Engineer: The target is a DUF5666 domain-containing protein from Flavobacteriaceae.

Target sequence: MRFYLLIPLVILVISSPLKQKLLNSRIESNPNKIIPAIIYNISITKNSDTCSFEFELNGNMTKSIKSPKTSLNNLKIGDTILIKVADNCKYMNKIHDLFPSQPGIQQ

Starting minibinder: SNMSPKEAERLMNDAISIIRDAKAEGASEDEMINLILEAINIIDRASKKSRARLAEMLQELIEELQ

Predicted starting complex, target first:
């Protein structure tokens, strides 16, 4: 029973907003950089917008899925966004700028 | 919500694939927890009728990872 800690993971869902703040802090407290990522999927609903994007870090292609609070109506597949990623931890990333080609848009 | 069950399952399958790839590449326990939390966020944002199926898909993955 190597993973009987799965129940604690479910309990952590209850604290989801706090957990997102902690994950964001871990990116900011480590060496990190802002890089481009390419959107390969967008899902827009009344309750939630989700985008899927891919990027390269240190020669390795990586995919990520995020559900930001900003509307994704003005994005499309193939668009470039900016993400912040921990230098040696490609799975620790977050959206930095959804509209890098349109400076001045409030996000 | 207007997300179809087909779209929700596609999104969850993509998240599961990312988690499988991370496990195969030797991702740390902290990285795996973060990815699983992102998959749980998909369930939380899906329509109520989709949540049970998405939870089953994620539970099957978690059992596979043990």
């Amino acid at each position: 029973m190597r993973f009987y800690l799965l129940i604690p993971l479910v309990i952590l869902v209850i604290s989801s907003p706090l957990k997102q703040k902690l994950l964001n802090s871990r990116i900011e407290s480590n060496p990190n950089k802002i890089i481009p990522a390419i959107i390969y999927n967008i899902s827009i609903t009344k309750n939630s917008d989700t985008c899927s994007f891919e990027f390269e870090l240190n020669g390795n292609m990586t995919k990520s899925i995020k559900s930001p609070k900003t509307s994704l109506n003005n994005l499309k597949i193939g668009d470039t966004i900016l993400i912040k990623v921990a230098d040696n931890c490609k799975y620790m990333n977050k959206i930095h700028d959804l509209f890098p080609s349109q400076p001045g848009i409030q996000q | 919500s207007n997300m179809s069950p087909k779209e929700a399952e596609r999104l969850m399958n993509d998240a599961i694939s990312i988690i499988r790839d991370a496990k195969a590449e030797g991702a740390s326990e902290d990285e795996m927890i973060n990815l699983i939390l992102e998959a749980i966020n998909i369930i939380d944002r899906a329509s109520k009728k989709s949540r049970a199926r998405l939870a089953e898909m994620l539970q099957e993955l978690i059992e596979e990872l043990q």

Analyst: All structures and outcomes here are computed predictions, not measurements.

Engineer: Does the binder substitution D14E help or hurt?

Analyst: It is predicted to help, and becomes the baseline. In helix 1, Asp14 hydrogen-bonds to target Tyr40 and touches target Ile65. The longer glutamate keeps the bond but leaves Ile65. Elsewhere, binder Ile18 reaches target Tyr91, and binder Glu31 bonds to the target backbone at Lys90 and Tyr91. The extra reach may let the binder settle better against that loop.

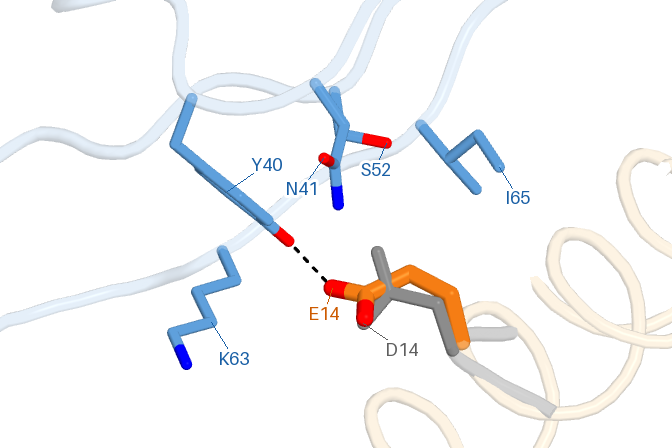
D14E near target Tyr40 and Ile65, with the old side chain gray, the new one orange and target residues blue. The close-ups each come from a single predicted structure, whose polar contacts are dashed; only those that persist from model to model count as bonds in the text.

Engineer: With E38D, R45K and E63M, is the binder stronger or weaker than the baseline?

Analyst: Stronger, by prediction, and all three carry forward. In helix 2, Asp38 keeps the salt bridge to target Lys66. Lys45 stays against target Ser48 and Ser67, without arginine's bond to the Ser67 backbone. In helix 3, Met63 meets target Tyr4, where glutamate had no lasting contact. Methionine suits an aromatic neighbor, but no single substitution can take the credit.

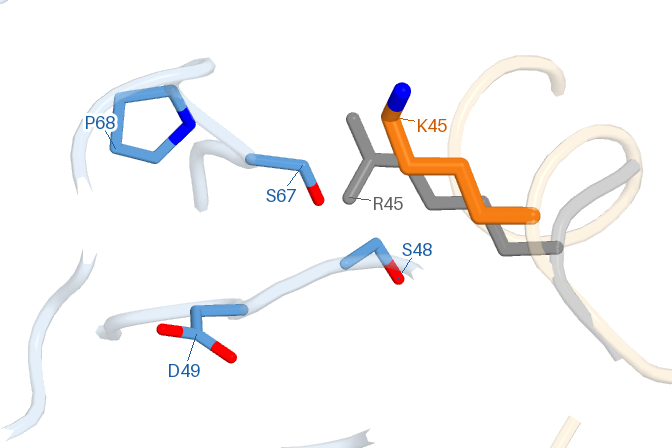
R45K beside target Ser48 and Ser67.

Engineer: Were the binder to carry L11A, how would it fare?

Analyst: Likely far worse than the baseline. Alanine still touches target Thr50 from helix 1, as leucine does, but offers much less nonpolar surface. Binder helix 2 also loses contacts with target Lys19, Leu23 and Met92, so leucine's bulk may help seat the whole binder.

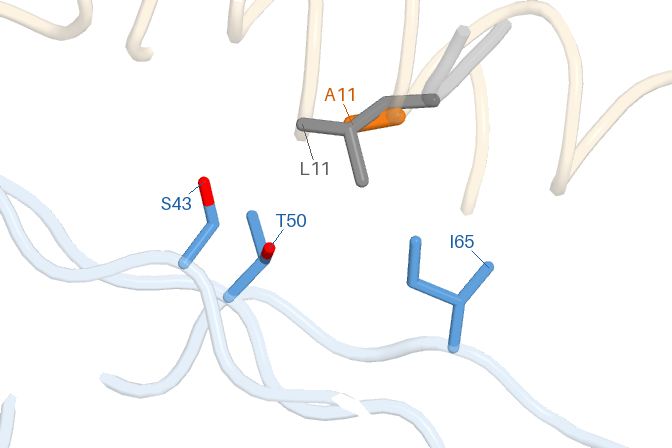
L11A near target Ser43, Thr50 and Ile65.

Engineer: Consider R10S. Does it raise, lower or preserve binding?

Analyst: It is predicted to preserve it, so the baseline stands. Arg10, in helix 1, only grazes target Asn41, and serine has no lasting partner. Arginine's length and charge seem to contribute little here.

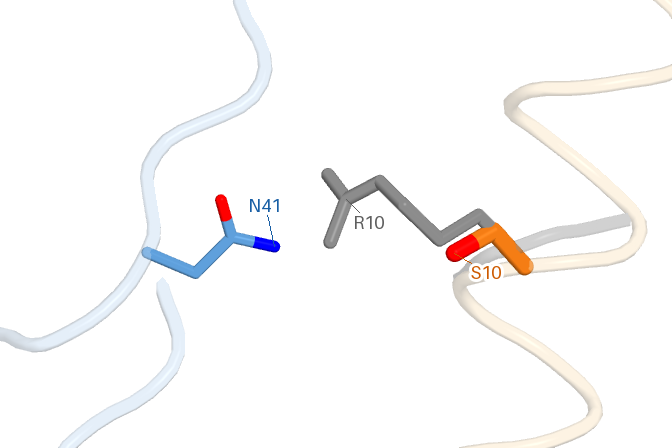
R10S near target Asn41.

Engineer: Does A27L help or hurt?

Analyst: It hurts badly in the prediction. Ala27, in the loop between the binder's first two helices, rests against target Tyr91. Leucine does too, but binder Glu31 loses its bonds to the target's Lys90 and Tyr91 backbone. The larger side chain probably prevents a close approach.

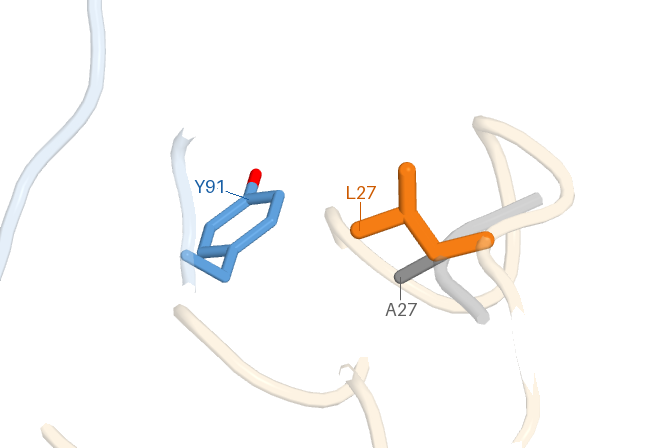
A27L beside target Tyr91.

Engineer: Is the A22I variant a stronger binder or a weaker one?

Analyst: A much weaker one, as modelled. Ala22 lies against target Tyr91 from helix 1. With isoleucine the binder cannot be placed reliably, so there are no new contacts to read. A branched side chain may be too bulky for a space that fits a methyl group.

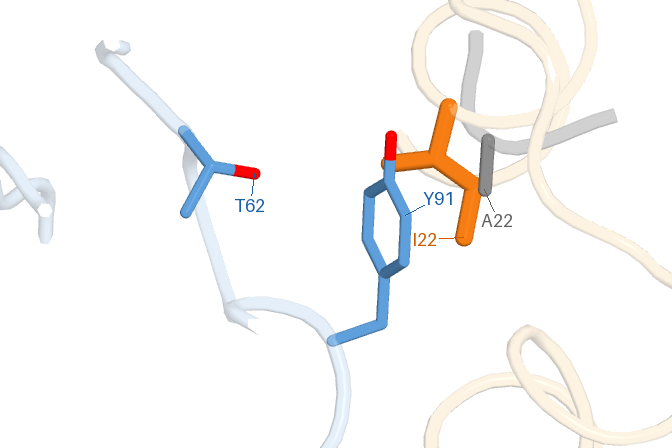
A22I near target Thr62 and Tyr91.

Engineer: How would a binder with I18A, I42A and A52D fare?

Analyst: Likely far worse, with no dependable placement. Ile18, in helix 1, lies across target Lys63, Ser64, Ile65 and Tyr91. Ile42, in helix 2, only brushes target Ile65, and Ala52, in helix 3, has no regular partner. Losing Ile18's nonpolar bulk is a plausible cause, though the other substitutions could disturb the binder's fold.

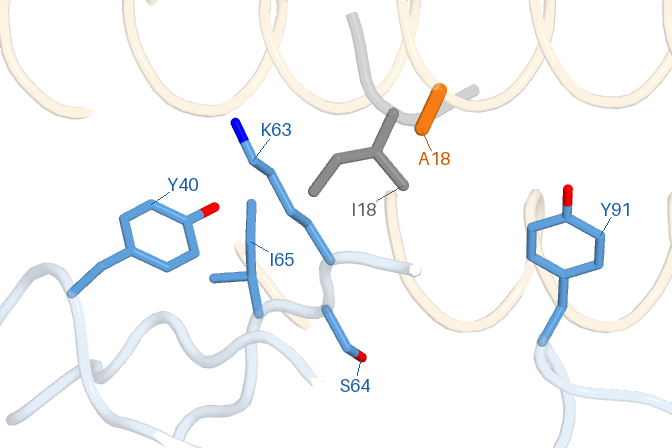
I18A among target Lys63, Ser64, Ile65 and Tyr91.

Engineer: Consider I40F, N41D and E56K. What happens to binding?

Analyst: It is expected to hold about level, and the baseline stays. In helix 2, Phe40 gives up isoleucine's faint touch on target Val13, while Asp41 trades asparagine's marginal contact with target Ser67 for a salt bridge to target Lys19. Position 56, in helix 3, has no lasting contact either way. Lost contacts with target Lys19, Gln20 and Leu23 elsewhere may offset the new charge pair.

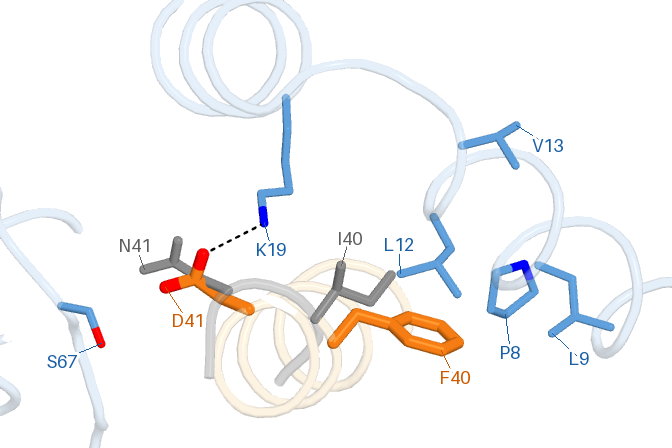
I40F and N41D near target Val13, Lys19 and Ser67.

Engineer: Do E25D, D30V and E31L help or hurt?

Analyst: They are predicted to hurt greatly, and the binder shifts. Asp25, in helix 1, retains glutamate's links to target Lys90 and Tyr91. In helix 2, Val30 touches target Leu22 but loses aspartate's salt bridge to target Arg26. Leu31 still meets target Tyr91, but cannot make glutamate's hydrogen bonds to the target backbone. Removing those carboxylates is a reasonable suspect, though neither is tested alone.

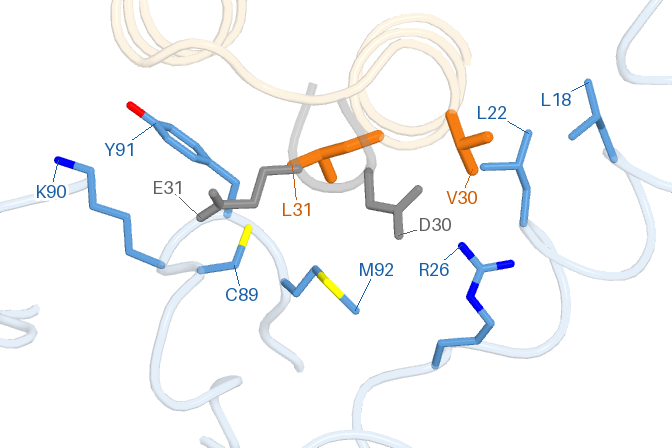
E31L and D30V near target Leu22, Arg26, Lys90 and Tyr91.

Engineer: Does D38H make a stronger binder or a weaker one?

Analyst: A far weaker one is predicted, with no trustworthy arrangement of the complex. Asp38 pairs with target Lys66 from helix 2, as glutamate did earlier. Histidine is bulkier and lacks their negative charge, which suggests this position needs an acid facing the lysine.

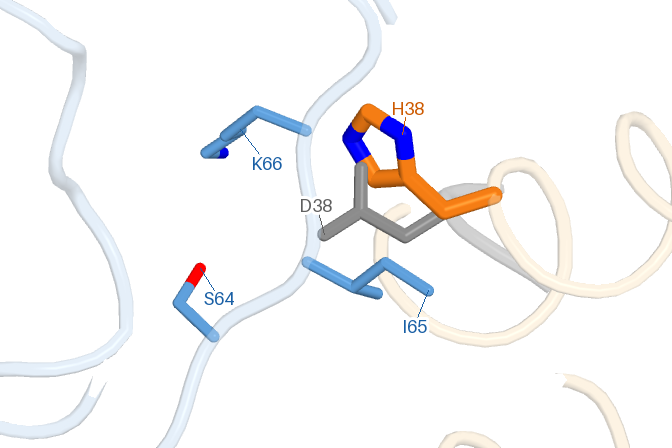
D38H near target Ser64, Ile65 and Lys66.

Engineer: Were it to carry L11Y, D21E and E31R, how would it fare?

Analyst: Likely much worse, with the binder displaced. Tyr11 goes beyond leucine's contact with target Thr50, reaching target Asn41, Ser43 and Ile65 and adding hydrogen bonds. Glu21, also in helix 1, loses aspartate's slight touch on target Tyr91. Arg31 bonds to the backbone of target Asn88 instead of Lys90 and Tyr91. Reversing that charge near a lysine may be costly, or tyrosine may force the shift. Extra local contacts do not guarantee a better design.

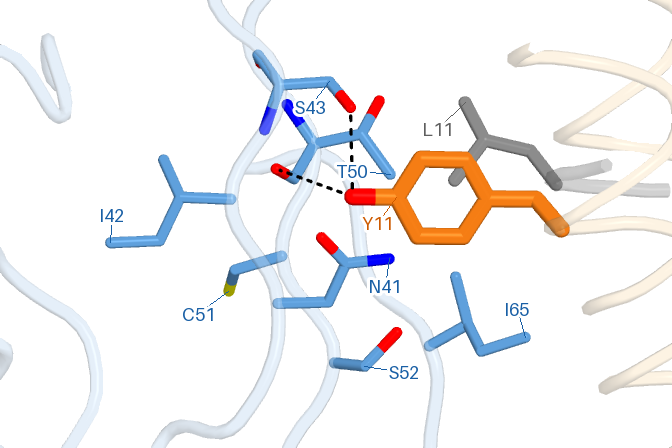
L11Y among target Asn41, Ser43, Thr50 and Ile65.

Engineer: Consider E31D, N34D and K45R. Do they raise, lower or preserve binding?

Analyst: They lower predicted binding sharply, and the binder moves again. In helix 2, Asp31 and Asp34 both pair with target Arg26, which binder Asp30 releases. The bonds from Glu31 and Asn34 to the target backbone around Tyr91 disappear, while Arg45 regains its bond to the target's Ser67 backbone. The new salt bridges apparently fail to compensate, though the blame cannot be divided.

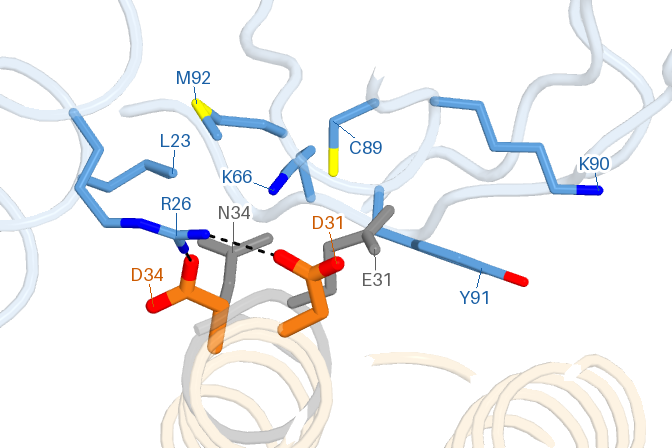
E31D and N34D near target Arg26, Lys90, Tyr91 and Met92.

Engineer: Does N34Q help or hurt?

Analyst: It helps greatly in the prediction, and joins the baseline. Asn34 bonds to the backbone of target Tyr91 and touches target Met92. Glutamine instead hydrogen-bonds to target Gln20 and rests against target Leu23. Binder Ile33 also gains Leu23, and binder Leu58 gains target Leu9. The longer neutral amide seems to secure the binder against the target's helical region.

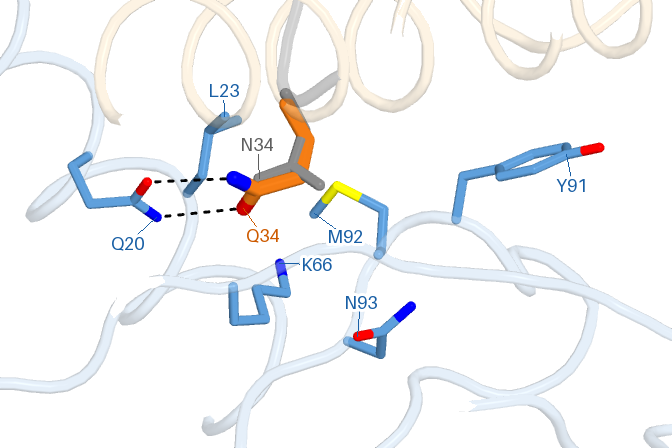
N34Q among target Gln20, Leu23, Tyr91 and Met92.

Engineer: Is the E25I variant stronger or weaker than that baseline?

Analyst: Much weaker, as computed. Glu25 forms a salt bridge with target Lys90 and a hydrogen bond with target Tyr91. Isoleucine can make neither and hardly reaches them. With no other substitution involved, this points to the value of that carboxylate.

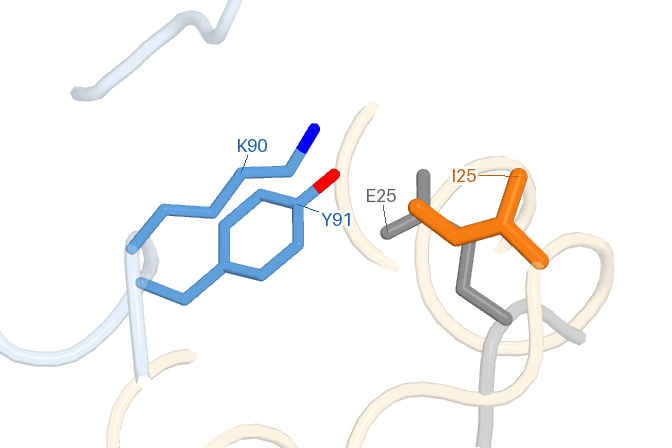
E25I beside target Lys90 and Tyr91.

Engineer: How would D21V, A55V and M63V fare together?

Analyst: Likely on par with the baseline, which stays. Position 21 still only skims target Tyr91, and position 55, in helix 3, target Leu9. The shorter Val63 loses methionine's contacts with target Tyr4 and Leu5, but binder Ile62 and Gln66 pick up target Leu9 and Leu5. Helix 3 seems able to redistribute its contacts.

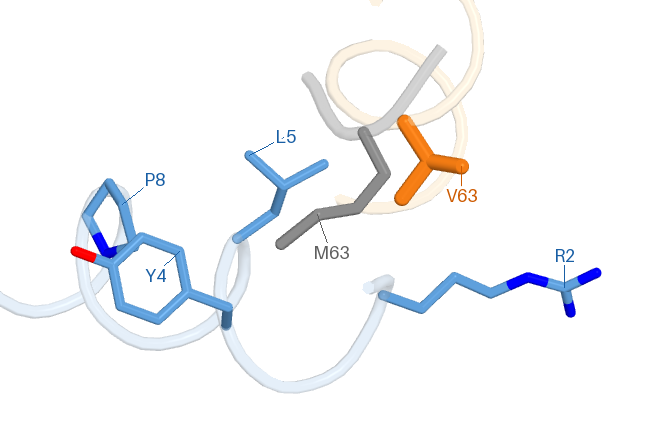
M63V near target Tyr4 and Leu5.

Engineer: Consider I18R. What does it do to binding?

Analyst: It is predicted to lower it steeply, leaving the binder's position unresolved. Ile18 sits against target Lys63, Ile65 and Tyr91. Arginine would bring a long, positively charged side chain into that largely nonpolar contact, beside a lysine. Together with the earlier alanine variant, this suggests a need for hydrophobic bulk.

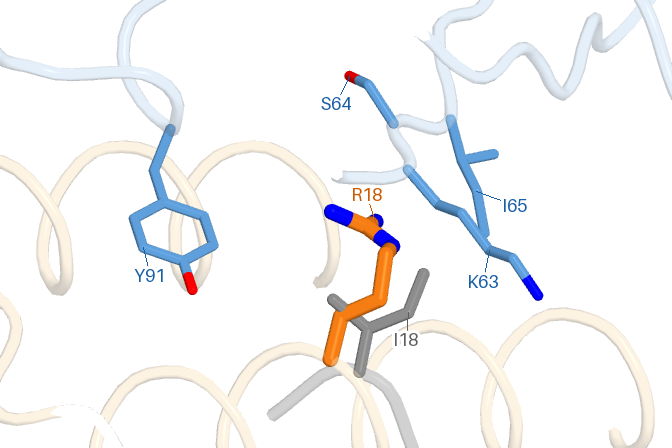
I18R among target Lys63, Ile65 and Tyr91.

Engineer: Does I33D help or hurt?

Analyst: Neither, by prediction, so it is not kept. Ile33, in helix 2, touches target Lys19 and Leu23. Aspartate keeps both, reaches target Ile14 and forms a salt bridge with Lys19. However, binder Gln34 loses its bond to target Gln20, and binder Leu37 leaves target Ser16 and Lys19. The gains and losses may cancel.

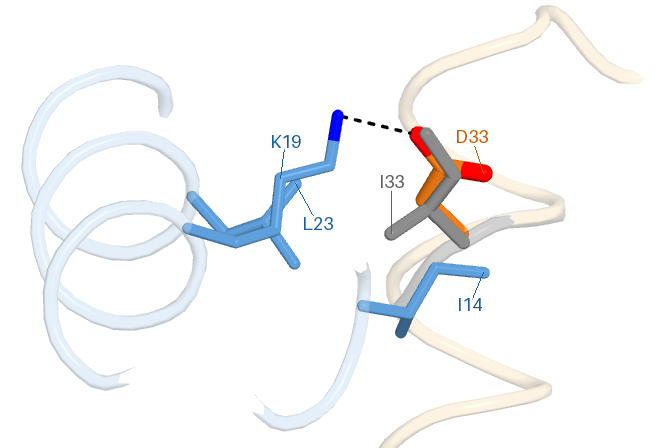
I33D near target Ile14, Lys19 and Leu23.

Engineer: Which design is best overall?

Analyst: The one carrying D14E, E38D, R45K, E63M and N34Q. It is predicted to bind far better than the starting design, with a confidently modelled interface.

Final minibinder: SNMSPKEAERLMNEAISIIRDAKAEGASEDEMIQLILDAINIIDKASKKSRARLAEMLQELIMELQ

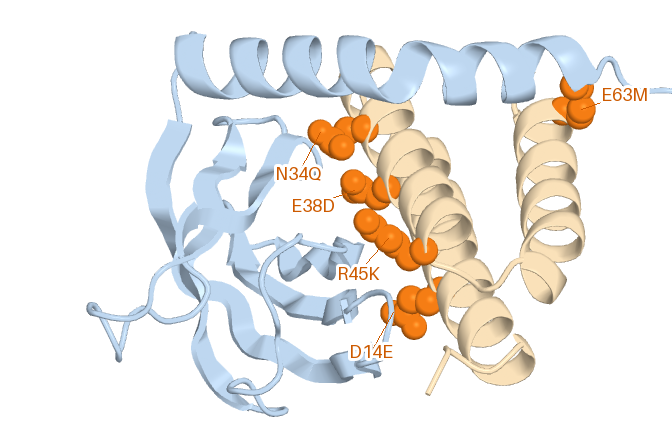
The final complex, with the target pale blue, the binder pale orange and side chains that differ from the start as orange spheres.

Engineer: What does this target want from a binder?

Analyst: The predictions favor a close fit around target Tyr91, with small alanines at binder positions 22 and 27 and isoleucine at 18. Along the target's strands, they favor binder Leu11 against Thr50 and binder Glu14 reaching Tyr40.

They also favor well-placed acids: binder Glu25 for target Lys90 and Tyr91, and an acid at 38 for target Lys66. Binder Glu31, bonding to the target's loop backbone, and Asp30, facing target Arg26, look worth keeping, although they change only in combinations. At binder position 34, glutamine is preferred, reaching target Gln20 and Leu23.

Binder positions 10 and 33 appear tolerant, as do 21, 40, 41, 55, 56 and 63 in the combinations tried. The predictions argue against adding bulk at 22 or 27, shrinking Leu11, putting arginine at 18 or removing the charge at 25 or 38. A new salt bridge shows no predicted benefit in these variants when established contacts are lost along with it.